Substitutions in a nanobody against a ribosomal subunit interface protein

The target is a ribosomal subunit interface protein from Gemmatimonadota: MDVVFQAHNAVISDRMKDRATRAVRKIAQRLDRVVDVTVRFHQDGPVRRVELRLNAPGRRDLVSAGEARYYGPALNIAIAHLESQVGRERQSPKERGRRLARV

The starting nanobody, numbered sequentially along its chain: EVQLVESGGGLVQPGGSLRLSCAASGFTGPIILSSWVRQAPGKGLEWVADITLFESFIYYVDSVKGRFTISRDNAKKSLYLQMNSLRAEDTAVYYCARYTPSEGSFSAIEHRGQGTLVTVSS

Predicted structure:
């Protein structure tokens, strides 16, 4: 599994890249056959944005993002959203169908 | 109503320990991220430690690594910060911050308590 970094209008330290890599690898281990995770850093004025895109064969890309005044908090939010999506992808279809039937 | 209540602060000598707790109530959805955030006198906010719902990611600011441990109990909806080897520079108001997803958005809604004061002094 590859971790790919992109930056737009941003300079990203090796320390931040290492932080992101460790987090996305732990999340990706909870799914089978993850090909890559793209980590994109973008700054628009005072707002810093981190976007994560997880790619695996036979499924839609999982996309998450976070925004804050600093990349640290922005990354944390993006990671938390991705972790939550991976948790939902692991839910059984039977359990999901049972919840919908209650409506 | 969402409520967060911090406890466990107090006066302690350098080298001492404290355990902060944060009790949560009124949440209707998942708490995807939880943080301890501190504000020293006359300073801005500093995110000290972070933990995600399934604990796939735990982060500490460099100044507290090896001394502080964040943990969560999902059954009790509690958040903890074990603080060891405390130093004068750890003196601050410590806030529990917990985050829920914003529907249809990548943003998160921050919920923050009133804070608990930690004073490290001889």
């Amino acid at each position: 599994m590859d971790v790919v970094f992109q930056a737009h209008n941003a300079v990203i330290s090796d320390r931040m890249k290492d932080r992101a890599t460790r987090a996305v690898r732990k999340i990706a281990q909870r799914l089978d056959r993850v090909v890559d995770v793209t980590v994109r850093f973008h700054q628009d004025g005072p707002v810093r944005r981190v976007e994560l895109r997880l790619n695996a064969p036979g499924r839609r890309d999982l996309v998450s993002a976070g925004e804050a005044r600093y990349y640290g908090p922005a990354l944390n939010i993006a990671i938390a959203h991705l972790e939550s999506q991976v948790g939902r992808e692991r839910q059984s279809p039977k359990e999901r169908g049972r919840r919908l039937a209650r409506v | 109503e969402v409520q967060l209540v911090e406890s466990g602060g107090g006066l302690v000598q350098p080298g001492g320990s404290l355990r902060l707790s944060c009790a949560a109530s009124g949440f209707t959805g998942p708490i995807i991220l939880s943080s301890w955030v501190r504000q020293a006198p006359g300073k801005g906010l500093e995110w000290v430690a972070d933990i995600t719902l399934f604990e796939s990611f735990i982060y500490y600011v460099d100044s507290v690594k090896g001394r502080f441990t964040i943990s969560r109990d999902n059954a009790k909806k509690s958040l903890y910060l074990q603080m060891n080897s405390l130093r004068a520079e750890d003196t601050a108001v410590y806030y529990c911050a917990r985050y829920t997803p914003s529907e249809g958005s990548f943003s998160a809604i921050e919920h923050r308590g009133q804070g608990t004061l930690v004073t490290v002094s001889s």

All structures and outcomes here are computed predictions, untested by experiment.

Step 1. I32H+F54D+E55F changes the binder's CDR1 and CDR2 loops. The starting design has no reliable placement on the target, so the old residues' contacts are unknown. In the model, these substitutions render the binder less sticky. The variant cannot be placed either, leaving the loss unexplained, and the start remains the working design.

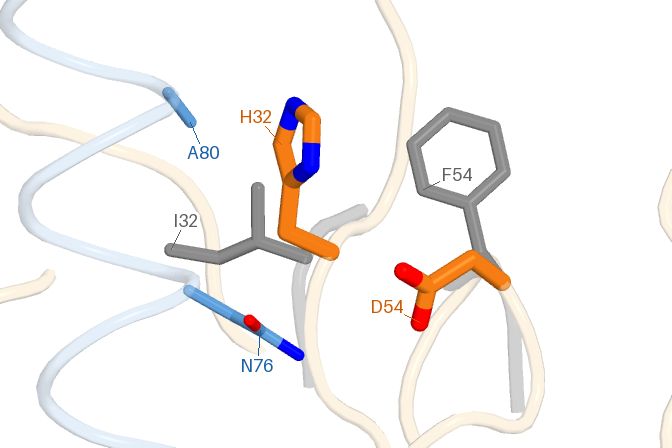
I32H+F54D near target Asn76 and Ala80, with old side chains in gray, new ones in orange and target residues in blue. In every panel, a dashed line is a polar contact in that particular model; only those that persist from model to model count as bonds in the text.

Step 2. T52F puts an aromatic ring in place of a small CDR2 threonine whose partners are not defined. The predicted interface is less stable, so Thr52 stays. Bulk may be the problem, but there is no trustworthy structure to confirm it.

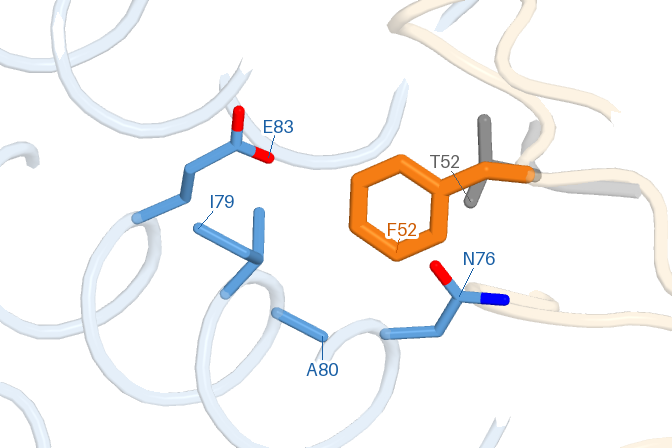
T52F with target Asn76, Ile79, Ala80 and Glu83.

Step 3. F54V+F57T+F106L removes rings from CDR2 and CDR3, none with known contacts. When these substitutions are introduced, the modelled complex is weaker. Its geometry stays uncertain and no single change can be blamed, so all are dropped.

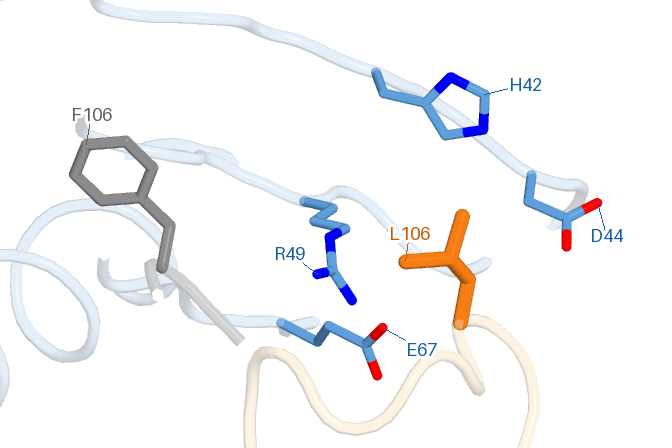
F106L with target His42, Asp44, Arg49 and Glu67.

Step 4. I32N swaps CDR1's hydrophobic Ile32, still without assigned partners, for a polar amide. Edited this way, the binder is expected to bind less strongly. No dependable contacts explain why, and Ile32 stays.

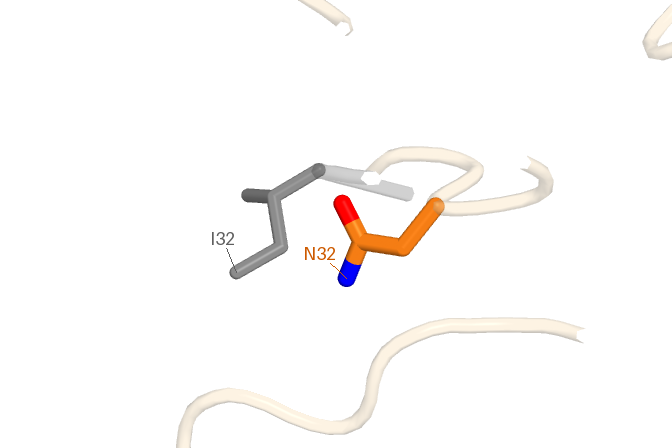
I32N, with no target residue close enough to draw.

Step 5. S56R replaces a CDR2 serine, its contacts unknown, with a long, positive side chain. This renders the binder less sticky in the prediction. The binding mode remains unresolved, so the cause is unclear, and the working design is unchanged.

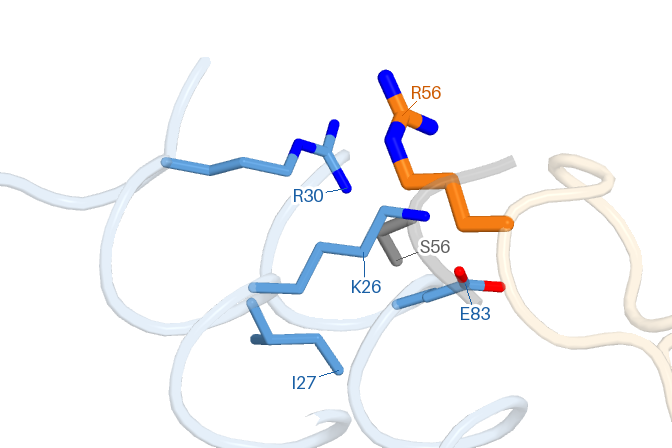
S56R with target Lys26, Ile27, Arg30 and Glu83.

Step 6. S56T adds just a methyl group to the same serine. The predicted interface is more stable, and this becomes the working design. The binder now has a credible placement: Thr56 rests against target Lys26, Ile27, Arg30 and Glu83, and hydrogen bonds to Glu83 through both backbone and side chain. Threonine probably suits the spot because it adds compact packing while keeping a hydroxyl.

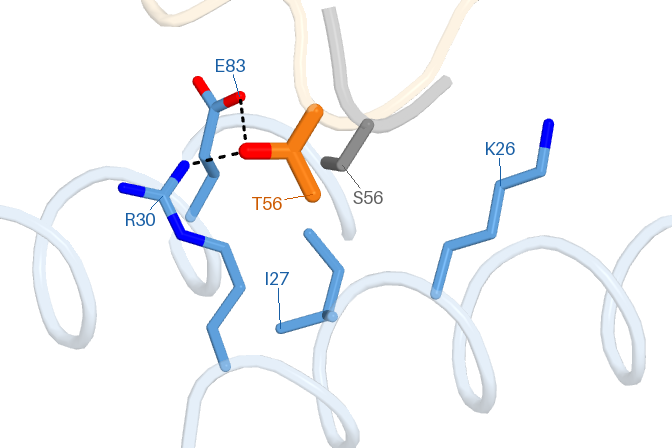
S56T with target Lys26, Ile27, Arg30 and Glu83.

Step 7. Y59H+F106V+S107G spans CDR2 and CDR3. The binder's Tyr59 leans on target Arg19, Phe106 covers target Val63, Ser64 and Ala65, and Ser107 hydrogen bonds to target Glu67. Both CDR3 residues also make backbone hydrogen bonds with target His81. With these substitutions, the computed complex is far tighter, and all three are carried forward. His59 still meets Arg19, while Val106 and Gly107 make no lasting contact. The contacts do not explain the gain, though CDR3 may sit more comfortably with smaller residues.

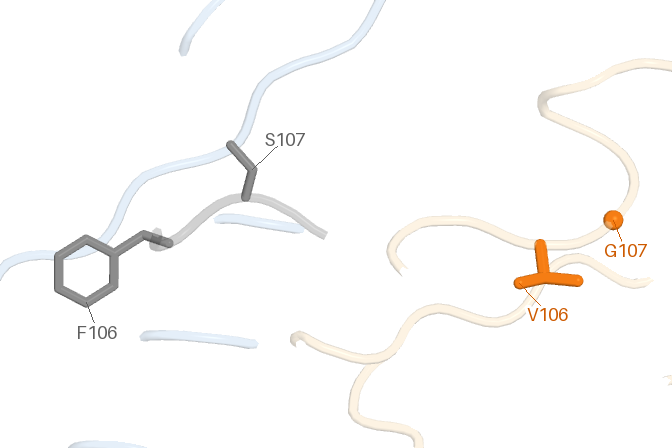
F106V+S107G, with no target residue close enough to draw.

Step 8. F57Y adds a hydroxyl to a CDR2 ring that lies against target Ala23 and Ile79. The edited binder is predicted to bind more strongly, and Tyr57 joins the working design. It keeps that packing and gains a hydrogen bond to target Arg19. The likely benefit is that tyrosine serves both the nonpolar patch and its polar edge.

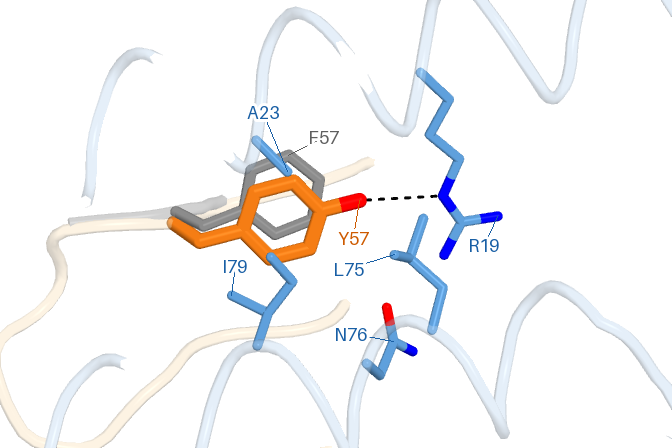
F57Y with target Arg19, Ala23, Leu75, Asn76 and Ile79.

Step 9. L33W+D50S+P101H alters all three loops. The binder's Leu33 touches target Asn76 and Ile77, and Pro101 touches target His81. Its Asp50 forms a salt bridge with target Arg19 and both contacts and hydrogen bonds to Asn76. The substitutions render the binder far less sticky in the model and are discarded. The variant has no reliable placement. A lost charge pair or crowding by tryptophan could be responsible, but neither is separated from the proline change.

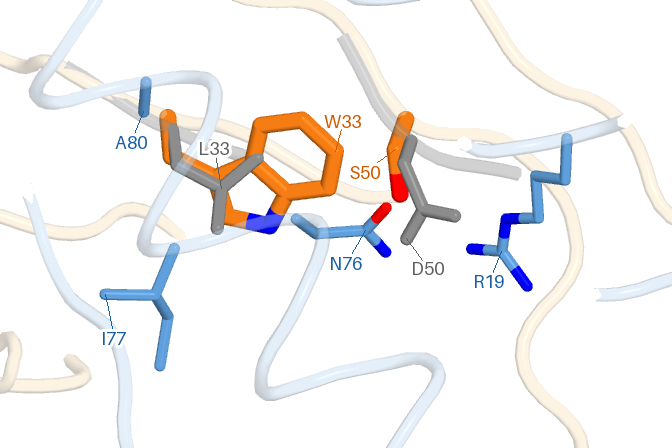
L33W+D50S with target Arg19, Asn76, Ile77 and Ala80.

Step 10. Y57F+H59Y+G107S restores three starting residues. Beforehand, the binder's Tyr57 and His59 both engage target Arg19, and Gly107 only grazes target Ile77 and His81. The predicted interface is far less stable, so the working design stands. Phe57 and Tyr59 preserve the packing, but the hydrogen bond from position 57 to Arg19 is gone. Ser107 finds no steady partner, while Thr56 regains a contact with target Arg30. Since Val106 is still present, it apparently cannot deliver the gains of steps 7 and 8 alone.

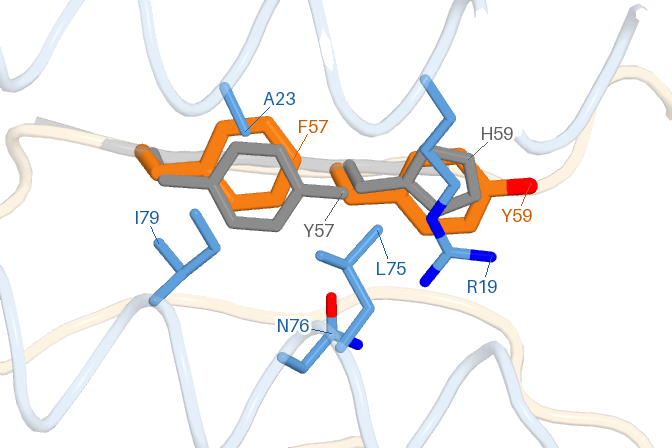
Y57F+H59Y with target Arg19, Ala23, Leu75, Asn76 and Ile79.

Step 11. T56Y enlarges the threonine that nestles against target Lys26, Ile27 and Glu83 and hydrogen bonds to the last. When it is introduced, the modelled complex is far weaker, and Thr56 stays. The binder shifts, Tyr56 holds no consistent contact, and nearby Leu53 loses its backbone hydrogen bond to Glu83. The ring is probably too large to let the loop seat as before.

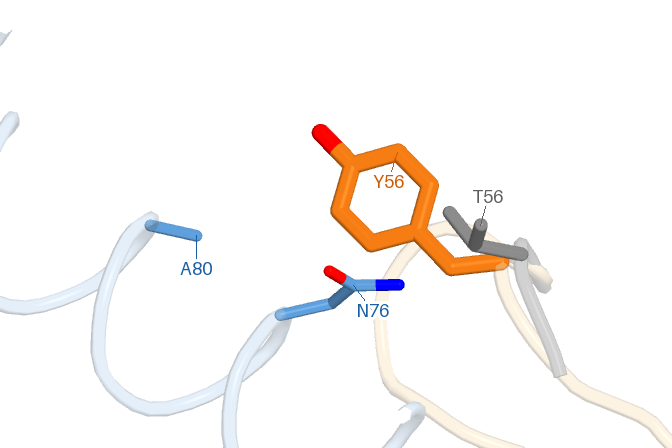
T56Y with target Asn76 and Ala80.

Step 12. T56W puts tryptophan in place of that same threonine, beside target Lys26, Ile27 and Glu83. This binder is expected to bind far less strongly and is set aside. It can no longer be positioned with confidence. Together with arginine and tyrosine, the result suggests a size limit at position 56.

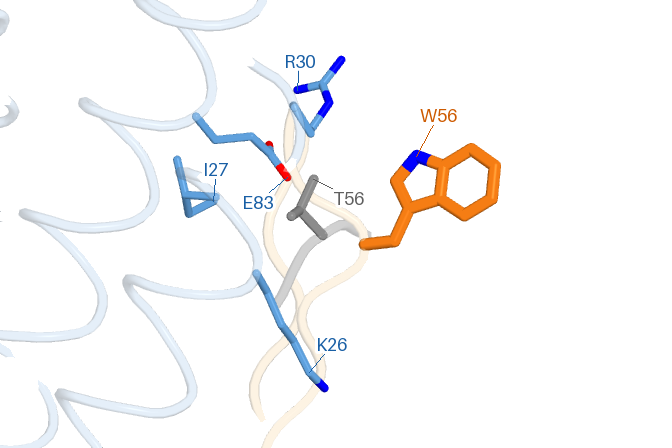
T56W with target Lys26, Ile27, Arg30 and Glu83.

Step 13. L53K places a positive charge at a CDR2 position that contacts target Glu83 through a backbone hydrogen bond. In the prediction, it leaves the binder about as sticky as before, and Leu53 is retained. Lys53 makes the same bond, and Thr56 picks up target Arg30. The side chain likely matters little because the main chain does the work.

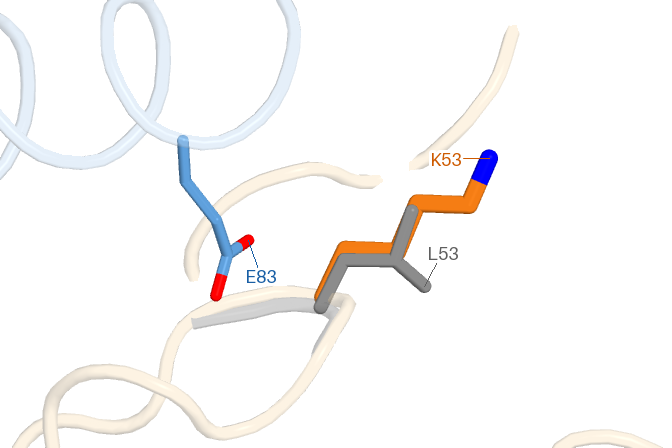
L53K with target Glu83.

Step 14. F54V+V106Y+G107P changes CDR2 and CDR3. The binder's Phe54 lies against target Glu83 and makes a backbone hydrogen bond to it, Val106 now touches target Glu67, and Gly107 brushes target Ile77 and His81. The computed interface is far less stable, and nothing is kept. No convincing arrangement emerges. Losing the ring at 54, adding bulk at 106 or stiffening CDR3 with proline could each contribute.

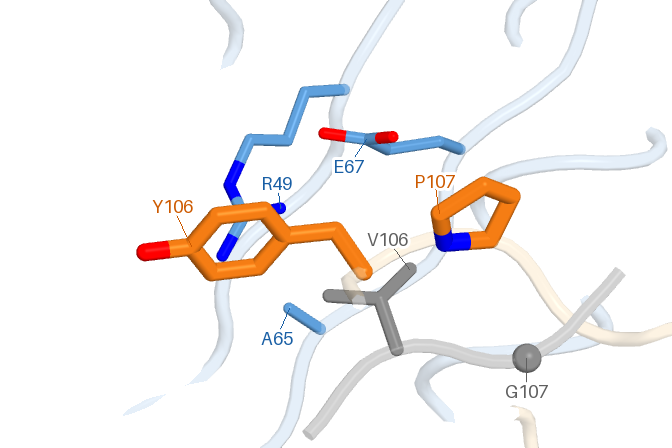
V106Y+G107P with target Arg49, Ala65 and Glu67.

Step 15. T52K+F54Y+I109L involves the same loops. The binder's Thr52 sits against target Ala80 and, like Phe54, hydrogen bonds to target Glu83, while Ile109 has no regular partner. With these substitutions, the predicted complex is far weaker, so the working design is unchanged. The new contacts cannot be assigned. Lysine may fit poorly where a short threonine sat, echoing step 2, but its effect is not isolated.

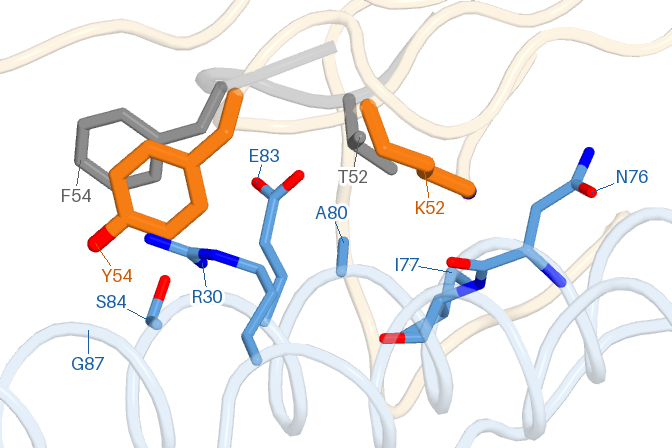
T52K+F54Y with target residues including Arg30, Asn76, Ala80 and Glu83.

Step 16. I109W enlarges a CDR3 residue that makes no sustained contact with the target. The edited binder is expected to bind about as strongly, and Ile109 stays. Trp109 also finds no stable partner, although Thr56 again reaches target Arg30. Bulk is probably tolerated because this position lies outside the interface.

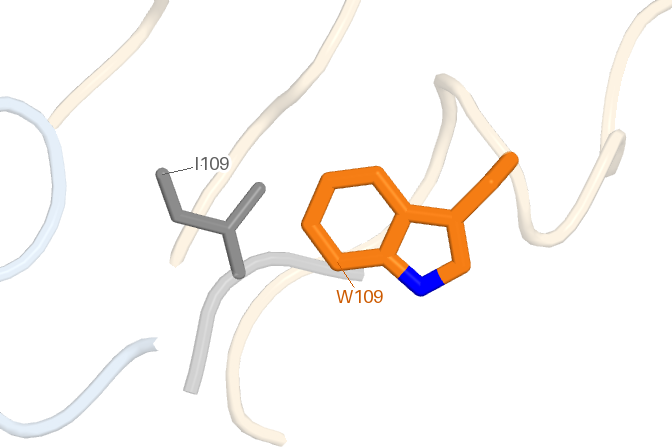
I109W, with no target residue close enough to draw.

The best design overall comes from step 8, carries S56T+F57Y+Y59H+F106V+S107G, and is predicted to bind far more strongly than the start: EVQLVESGGGLVQPGGSLRLSCAASGFTGPIILSSWVRQAPGKGLEWVADITLFETYIHYVDSVKGRFTISRDNAKKSLYLQMNSLRAEDTAVYYCARYTPSEGSVGAIEHRGQGTLVTVSS

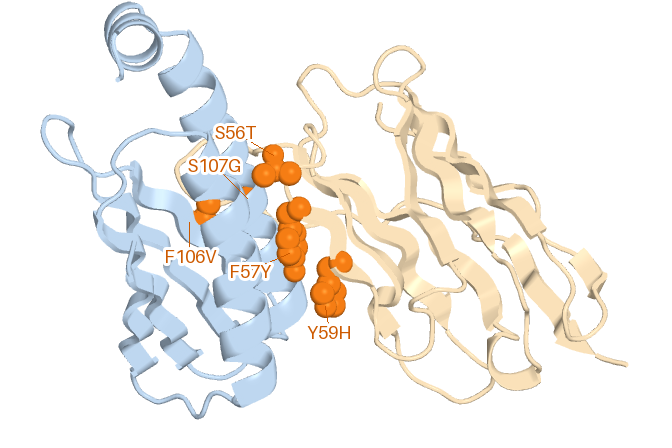
The whole final complex, with the target pale blue, the binder pale orange and side chains that differ from the start as orange spheres.

The predictions favor a binder that grips the target's helices mainly through CDR2. Binder residues 52 to 56 gather around target Glu83, offering backbone hydrogen bonds from 53 to 56 and hydroxyls from Thr52 and Thr56. Position 56 does best with threonine, while 53 accepts leucine or lysine. Target Arg19 is the other focus, met by the negative charge of Asp50, the ring of His59 and the hydroxyl of Tyr57, whose ring also covers target Ala23 and Ile79.

The surrounding contacts are less directly tested. The binder's nonpolar Ile32, Leu33 and Pro101, along with Tyr99, cover target Asn76, Ile77, Ala80 and His81. From the framework, Trp47 meets target Tyr70 and Pro73, and Asp62 pairs with target Arg15. Small residues at 106 and 107 are favored together with His59, though their separate shares are unknown.

The predictions argue against large side chains at 52 and 56, a polar asparagine at 32, and removing the hydroxyl at 57. Combinations that replace Asp50 or Phe54 also fare poorly, and extra bulk at 109 brings no clear benefit.